# Tuning a minibinder against a Bifidobacterium nucleoside deoxyribosyltransferase

The starting design is a 65-residue minibinder aimed at a nucleoside deoxyribosyltransferase from Bifidobacterium.

Target: MIQTVQSRKENAMADTVDTADTAEPSAAAVGPDGRPCCRYDFYAAGPFFDDREVSSMEGLERVLEERGKVLFKPRFASDISVVGPRQCFEDDCGGILASRAVIANLIDDDPGTMFEIGFAYGHGIPVYGYHDGLQPGGSVNLMIAQSVRAIFAGPDDLAHWLDTGEHADLPIRQF

Starting design: MRKIEELPVPDVKDMTHGERRQYAYTLHRVAAEQGLSRAFVKLWFKLMKGELTAAEFKELVRAAR

Folding the sequences together gives this model.
């Protein structure tokens, strides 16, 4: 089923031409009035179960923050031992909705990260994949690969895109 | 600011994947705030796999401070 954009445009406030002309890596996340209205440049989605995941997430976060990007980081938002799982879930979803885009670390196919990708995609929020160590011909799930606008193969690849706006995905197998 | 030894020590058998994921977030935040090393994260994963008891985990975390 295809939802038409025109019904939402009639409800959106008429904007100046200036709002449509700005090009940014995170510009696809928009508020109800068609303008970027978000407190965060990126929601940083990914797991922290072991040293590999921690290093991968910290590398991703460092590249973005060195370039002045403001991140929503779930681990600094809600404390499950204080507010419980429902509130953590709602706060993280709110964090996604308050972000211009999601950057999702595909490490280990973490199911929480996969949900965050799907939630953002369904809300029209751009999702970018990050997969440090991805090789040409590497496997990425078909639903995930189709949900993301790009897959960055590590910190240098992400940095290049942030610095230049240019990126070409490595060839992948979609499984 | 909560000290690491004051956190609830979960029984892994009672936690879903989503609960463990959110507890990992909390542990990393608290560890960062208290200057604890990544060795702390390894203790957490041993606890989740049943390789440590809750009492052993608490003692090792306290000794790491």
């Amino acid at each position: 089923m295809i939802q038409t954009v025109q019904s939402r445009k009639e409800n959106a406030m008429a904007d100046t031409v200036d709002t449509a002309d700005t090009a940014e890596p995170s510009a696809a996340a928009v508020g109800p009035d068609g303008r970027p209205c978000c407190r965060y440049d990126f929601y940083a989605a990914g797991p922290f179960f072991d040293d590999r995941e921690v290093s991968s997430m910290e590398g991703l976060e460092r590249v973005l923050e060195e370039r002045g990007k403001v991140l929503f980081k779930p681990r600094f938002a809600s404390d499950i031992s204080v507010v419980g799982p429902r509130q953590c879930f709602e706060d993280d979803c709110g964090g996604i909705l308050a972000s211009r885009a999601v950057i999702a670390n595909l490490i280990d196919d973490d199911p929480g990260t996969m949900f965050e990708i799907g939630f953002a995609y369904g809300h029209g929020i751009p999702v970018y994949g990050y997969h440090d160590g991805l090789q040409p011909g590497g496997s990425v799930n078909l639903m995930i690969a189709q949900s993301v606008r790009a897959i960055f193969a590590g910190p240098d690849d992400l940095a290049h895109w942030l610095d230049t706006g240019e990126h070409a995905d490595l060839p992948i197998r979609q499984f | 600011m909560r000290k690491i030894e004051e956190l609830p020590v979960p029984d892994v058998k009672d936690m879903t994947h989503g609960e463990r994921r959110q507890y990992a977030y909390t542990l990393h935040r608290v560890a960062a705030e208290q200057g604890l090393s990544r060795a702390f994260v390894k203790l957490w994963f041993k606890l989740m796999k049943g390789e440590l008891t809750a009492a052993e985990f608490k003692e090792l975390v306290r000794a790491a401070r």

The binder's first helix supplies most of the interface. Its His17 and Arg21 meet the target's Phe49 and Asp110, its Tyr25 and His28 flank the target's Phe48, and its Gln22, Thr26 and Arg29 reach the target's Asp79 and Ile80. The second helix and the N-terminal loop add further contacts.

All structures and binding effects here are computed, and none has been tested experimentally. Each mutant is built on and compared with the best design so far, the incumbent.

## Histidine 17 to glutamine, tyrosine 23 to phenylalanine

In the first helix, His17 touches the target's Phe49 and Pro111 and hydrogen-bonds to Asp110, while Tyr23 rests against the target's Ile80 and Ser81. Given these mutations, the mutant is expected to fall short of the incumbent in binding. It has no reliable pose. Losing the histidine ring or the tyrosine hydroxyl could be responsible.

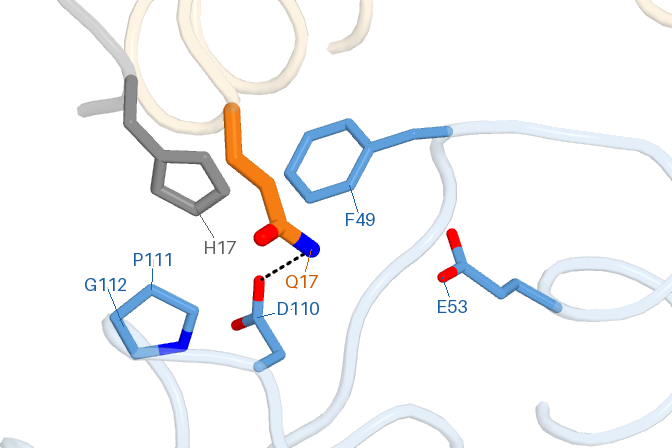
Histidine 17 to glutamine near the target's Phe49, Asp110 and Pro111, with the old side chain gray, the new one orange and target residues blue. These views use one predicted model apiece and draw its polar contacts as dashes; the discussion ignores those that don't recur across predictions.

## Arginine 21 to tyrosine, glutamine 22 to lysine

Arg21 forms salt bridges with the target's Asp110 and Glu116 and hydrogen-bonds to Thr113. Its neighbor Gln22 touches the target's Ile80 and hydrogen-bonds to Asp92. In this mutant, predicted recognition of the target is poorer, and the placement is uncertain. Tyrosine cannot replace arginine's charge between two acids, a plausible cause, though the lysine may contribute.

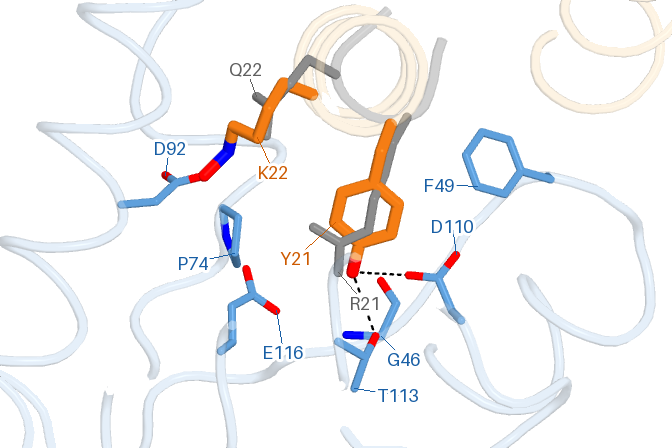
Arginine 21 to tyrosine and glutamine 22 to lysine, with the target's Asp92, Asp110 and Glu116.

## Histidine 28 to glutamine, phenylalanine 45 to glutamate

His28 touches the target's Phe48 and Val54 and hydrogen-bonds to the Phe48 backbone. Phe45, in the second helix, meets the target's Phe49. The mutant's affinity is estimated to be lower than the incumbent's, and no convincing complex emerges. Both mutations replace rings with flexible polar side chains, which probably suit these aromatic surfaces less well.

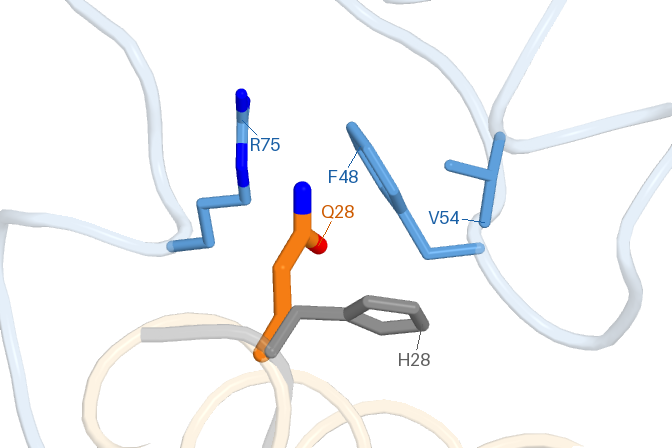
Histidine 28 to glutamine, overlaid on the earlier pose, with the target's Phe48, Val54 and Arg75.

## Threonine 26 to arginine, lysine 42 to glycine

Thr26 hydrogen-bonds to the target's Asp79, and Lys42 in the second helix pairs with the target's Asp51. When you put both mutations into the binder, predicted affinity falls and the pose becomes doubtful. Arginine may be too long for threonine's spot, while glycine removes a salt bridge and can loosen a helix.

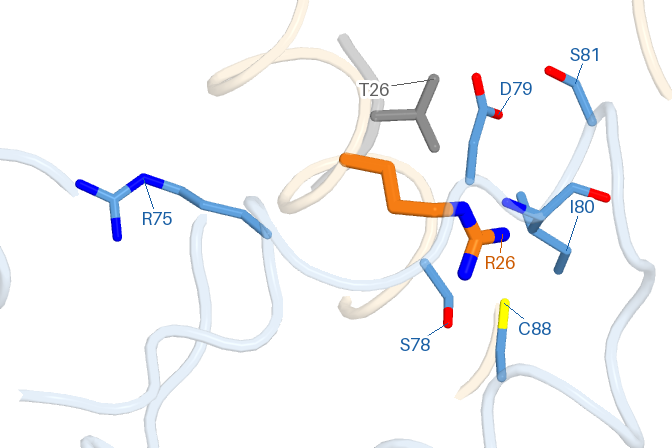
Threonine 26 to arginine, overlaid on the earlier pose, near the target's Ser78, Asp79 and Ile80.

## Tyrosine 25 to histidine

Tyr25 lies against the target's Phe48, Pro74 and Arg75 and hydrogen-bonds to the Gly46 backbone. If histidine is introduced, binding is predicted to stay about the same, so the incumbent stays. The binder shifts, and His25 touches the target's Phe48 and Ile80. The Gly46 bond is lost, but the binder's Ala24 and His28 gain contacts that may compensate.

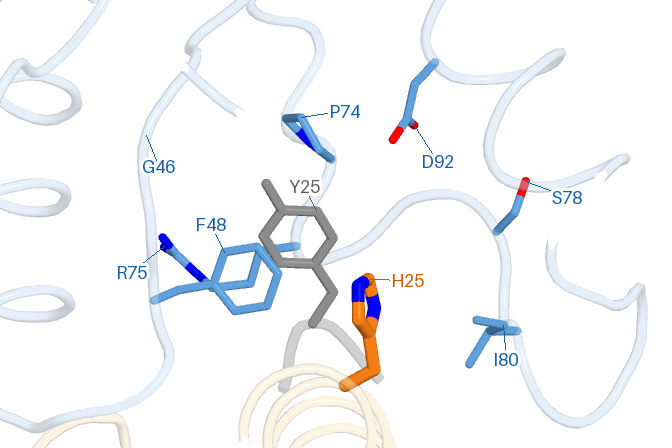
Tyrosine 25 to histidine among the target's Gly46, Phe48, Pro74, Arg75 and Ile80.

## Arginine 2 to isoleucine

Arg2, in the N-terminal loop, hydrogen-bonds to the target's Ser81. Given isoleucine here, the mutant is expected to surpass the incumbent in binding, and it takes over. Ile2 makes no lasting target contact. Elsewhere, the binder's His28 gains hydrogen bonds to the target's Glu58 and Arg75, while His17 loses its bond to Asp110. Any benefit seems indirect.

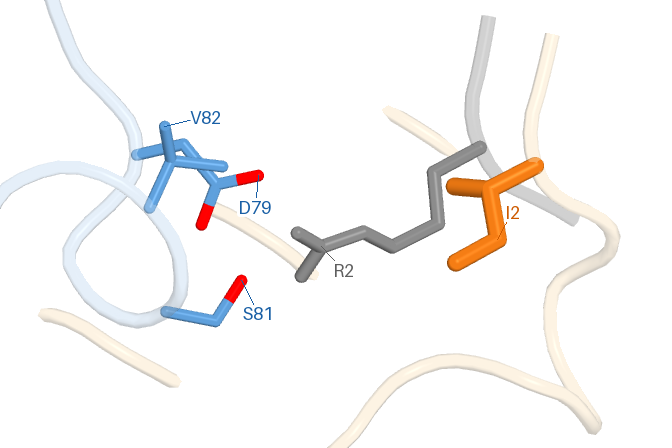
Arginine 2 to isoleucine near the target's Asp79, Ser81 and Val82.

## Histidine 17 to tyrosine, glutamine 22 to leucine

His17 now touches just the target's Phe49 and Pro111. Gln22 touches the target's Ile80 and Cys88 and hydrogen-bonds to Asp92. In this mutant, predicted recognition is better, and both mutations carry forward.

The pose shifts. Tyr17 keeps histidine's contacts and adds hydrogen bonds to the target's Asp110 and Gly112 backbone, while Leu22 settles against the target's Gly84, Pro85 and Cys88. A longer ring tipped with a hydroxyl and a nonpolar side chain on a largely nonpolar patch both make chemical sense, but the credit cannot be divided.

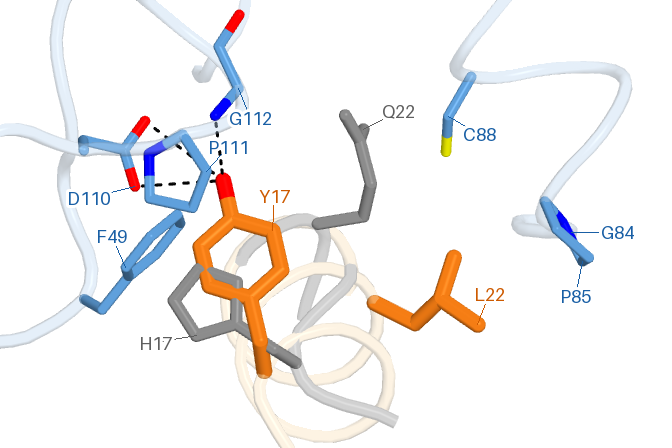
Histidine 17 to tyrosine and glutamine 22 to leucine, with the target's Phe49, Pro85, Cys88, Asp110 and Gly112.

## Lysine 49 to tyrosine

The binder's Lys49, in the second helix, forms a salt bridge with the target's Asp50 in this incumbent. The tyrosine mutant's affinity is estimated to be far lower, with no dependable pose. Replacing a flexible positive side chain with a bulky neutral ring probably suits this acidic neighbor poorly.

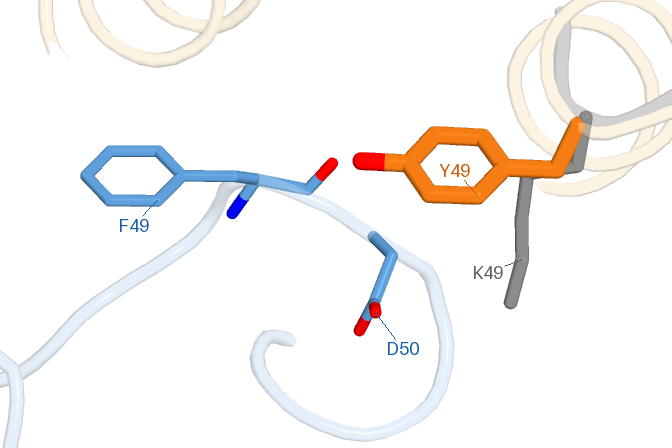
Lysine 49 to tyrosine, overlaid on the earlier pose, beside the target's Phe49 and Asp50.

## Tyrosine 17 to proline

Tyr17 touches the target's Phe49 and Pro111 and hydrogen-bonds to Asp110 and Gly112. When you put proline here, predicted affinity falls sharply and the binder has no clear placement. Proline offers neither an aromatic face nor a hydroxyl, which likely explains the loss.

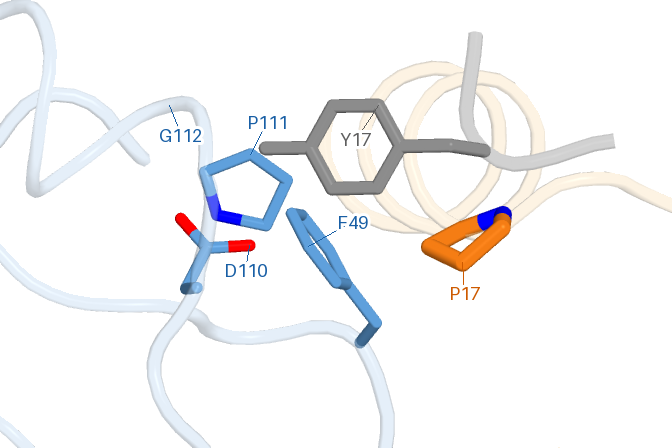
Tyrosine 17 to proline, overlaid on the earlier pose, with the target's Phe49, Asp110, Pro111 and Gly112.

## Leucine 22 to proline, arginine 29 to glutamate

Leu22 meets the target's Gly84, Pro85 and Cys88. Further along the helix, Arg29 touches the target's Ile80 and hydrogen-bonds to the Ala77 backbone. If both mutations are introduced, binding is predicted to weaken greatly, leaving no credible pose. Proline may kink the helix, and glutamate cannot donate arginine's hydrogen bond. Either could suffice.

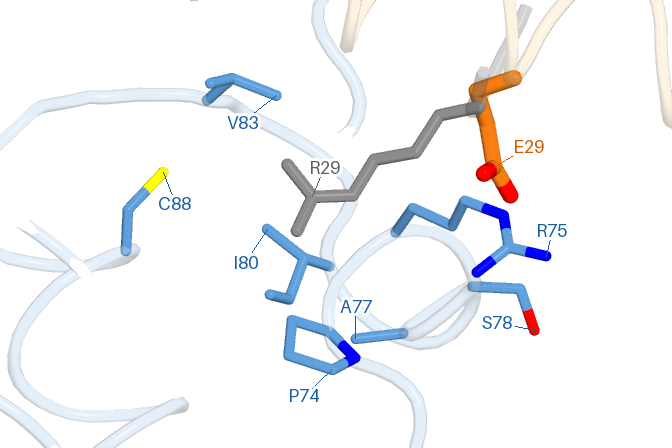
Arginine 29 to glutamate, overlaid on the earlier pose, near the target's Ala77, Ser78 and Ile80.

## Tyrosine 17 to asparagine, arginine 29 to isoleucine

Tyr17 spans the target's Phe49 and Asp110 region, and Arg29 bonds to the target's Ala77 backbone. Given these mutations, the mutant is expected to fall far short of the incumbent in binding. Its position is unresolved. Asparagine lacks tyrosine's ring and reach, and isoleucine's side chain cannot hydrogen-bond, so both may hurt.

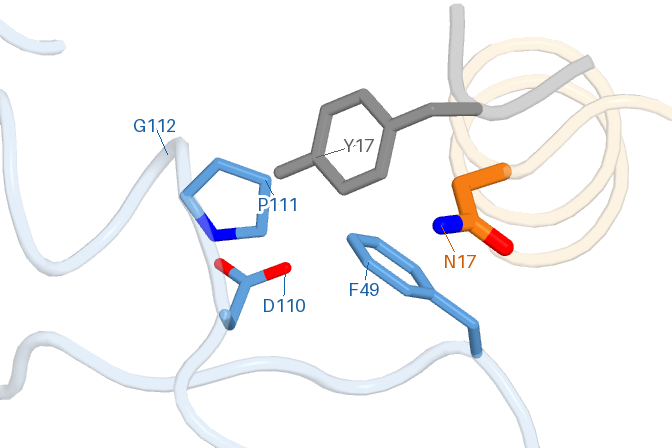
Tyrosine 17 to asparagine, overlaid on the earlier pose, with the target's Phe49, Asp110 and Pro111.

## Valine 9 to isoleucine

Val9 sits in the N-terminal loop without consistently touching the target. In the isoleucine mutant, predicted recognition is better, making it the new incumbent. Ile9 also stays clear of the target. The binder's Arg29 gains a hydrogen bond to the target's Pro74 backbone and its Lys42 pairs with the target's Glu58, while its Arg38 loses polar contacts. How the extra carbon helps is unclear.

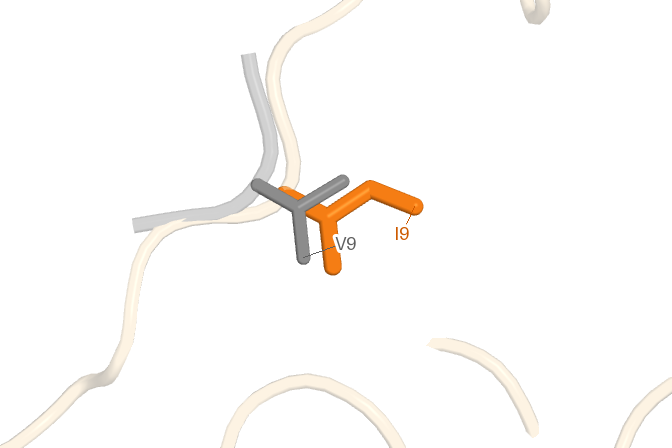
Valine 9 to isoleucine, with no target residue close enough to draw.

## Arginine 29 to isoleucine

Arg29 now hydrogen-bonds to the backbone of the target's Pro74 and Ser78. With isoleucine as the sole mutation, affinity is estimated to be far lower than the incumbent's, and no trustworthy pose remains. Together with the earlier glutamate mutant, this suggests that the position needs a long, positive hydrogen-bond donor.

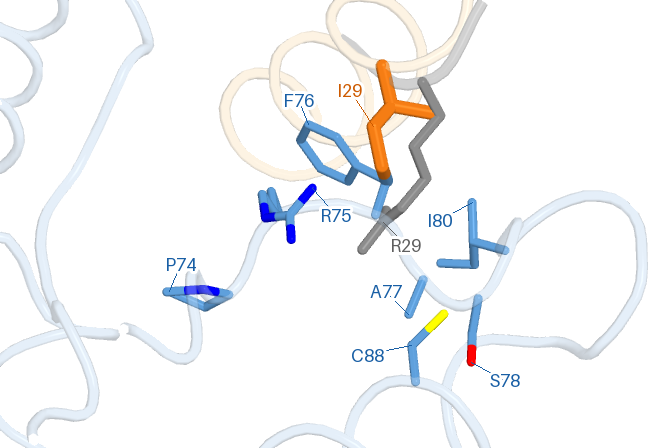
Arginine 29 to isoleucine beside the target's Pro74, Arg75, Phe76 and Ser78.

## Isoleucine 2 to arginine, tryptophan 44 to isoleucine

Neither Ile2 in the loop nor Trp44 in the second helix holds a persistent target contact. When you put both mutations into the binder, predicted affinity rises, and this mutant becomes the incumbent.

The restored Arg2 forms a salt bridge with the target's Asp79 and hydrogen-bonds to Ser81, while Ile44 stays off the interface. The pose shifts, and the binder's Arg21 trades the target's Asp92 for Asp110. Since removing Arg2 helped earlier, its value may depend on its surroundings, or the gain may come from Ile44.

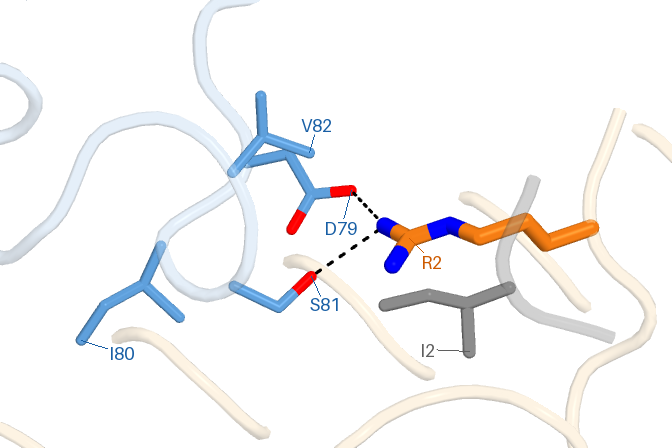
Isoleucine 2 to arginine near the target's Asp79, Ile80 and Ser81.

## Leucine 22 to valine, alanine 32 to phenylalanine

Leu22 now nestles against the target's Ile80, Pro85 and Cys88, and Ala32 touches the target's Phe76. If both mutations are introduced, binding is predicted to weaken greatly. Val22 no longer reaches Pro85, Phe32 finds no partner beyond Phe76, and the binder's Thr26 loses the target's Asp79. Valine may be too short, phenylalanine too bulky, or both.

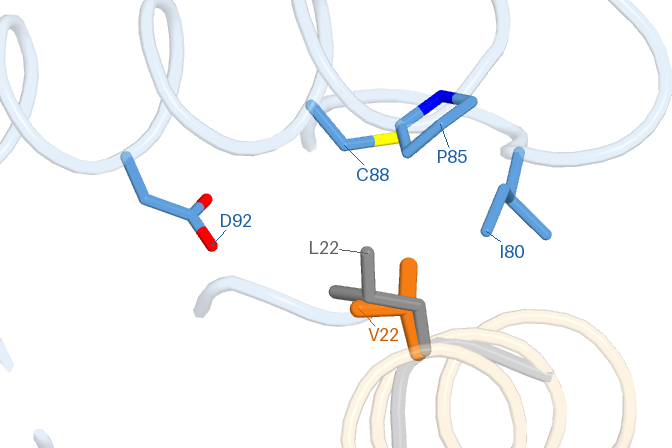
Leucine 22 to valine with the target's Ile80, Pro85 and Cys88.

## Arginine 2 to aspartate, arginine 20 to histidine

Arg2 engages the target's Asp79 and Ser81, and Arg20 in the first helix leans on the target's Phe49. Given these mutations, the mutant is expected to bind far less well than the incumbent, with no settled pose. Because neutral isoleucine was accepted at position 2, repulsion from Asp79 is likelier than simple loss of contact. His20 may also contribute.

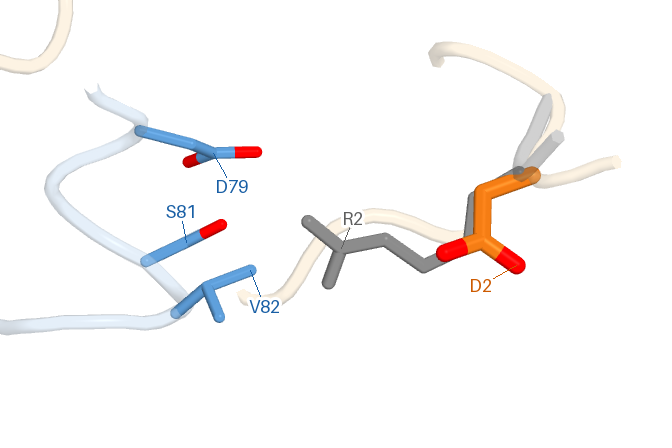
Arginine 2 to aspartate, overlaid on the earlier pose, near the target's Asp79 and Ser81.

## Leucine 22 to glutamate

Leu22 covers the patch formed by the target's Ile80, Pro85 and Cys88. In the glutamate mutant, predicted recognition is much poorer, and the complex cannot be modeled with confidence. Uncharged glutamine held a pose here, so the likely problem is a negative charge on a nonpolar surface beside the target's Asp92.

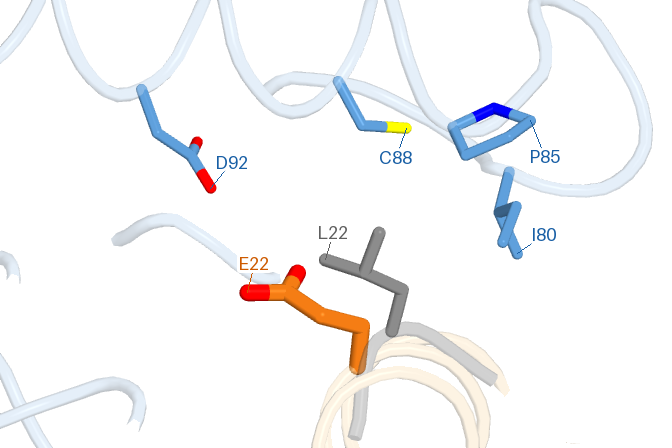
Leucine 22 to glutamate, overlaid on the earlier pose, with the target's Ile80, Cys88 and Asp92.

## Leucine 22 to phenylalanine

The starting point is again Leu22 against the target's Ile80, Pro85 and Cys88. The phenylalanine mutant's affinity is estimated to be far lower than the incumbent's. Phe22 keeps Ile80 and Cys88 but exchanges Pro85 for Asp92. The binder's Thr26 loses the target's Asp79, and its Ala24 moves from the target's Phe48 to Phe49. The ring seems to displace the helix, suggesting that shape matters as well as hydrophobicity.

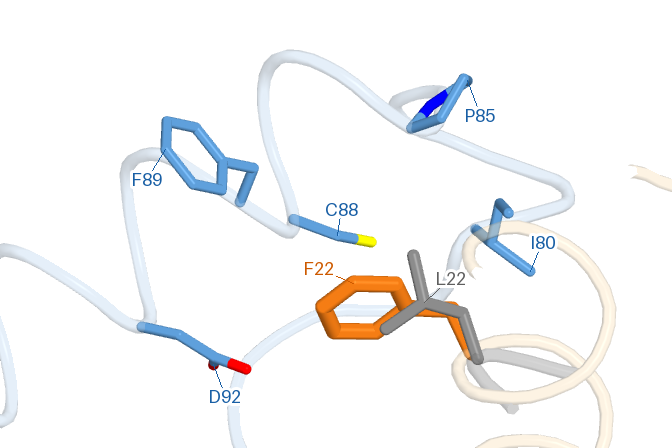
Leucine 22 to phenylalanine among the target's Ile80, Pro85, Cys88 and Asp92.

## The resulting design

The best design overall is the mutant that restored Arg2 and introduced Ile44.

Final design: MRKIEELPIPDVKDMTYGERRLYAYTLHRVAAEQGLSRAFVKLIFKLMKGELTAAEFKELVRAAR

It carries valine 9 to isoleucine, histidine 17 to tyrosine, glutamine 22 to leucine and tryptophan 44 to isoleucine. Its interface is modeled with confidence, and it is predicted to bind far better than the start.

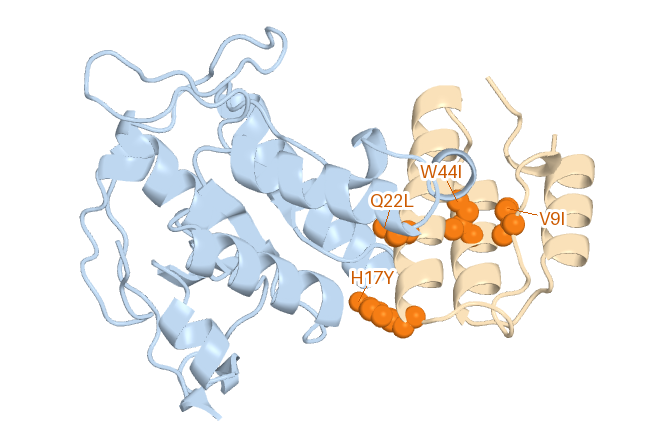
The final complex, with the target pale blue, the binder pale orange and side chains that differ from the start as orange spheres.

## What this target wants from a binder

The predictions favor an interface carried by the first helix. Binder position 17 does best with tyrosine, whose ring meets the target's Phe49 and Pro111 while its hydroxyl can reach polar partners. Position 22 favors leucine against the target's Ile80, Pro85 and Cys88. Position 29 favors arginine along the target's Pro74 to Ser78 stretch, although its exact partners vary.

The favored design also keeps Arg21 between the target's Asp110 and Glu116, Thr26 at the target's Asp79, and His28 against the target's Phe48, though these were changed only in pairs. Position 25 accepts tyrosine or histidine. Position 2 can be arginine or isoleucine depending on context, and the isoleucines at 9 and 44 have no evident direct role.

The predictions argue against proline at 17, glutamate or phenylalanine at 22, isoleucine at 29 and tyrosine at 49. More broadly, they favor keeping negative charge away from this site's aspartates and matching each nonpolar side chain to the space available.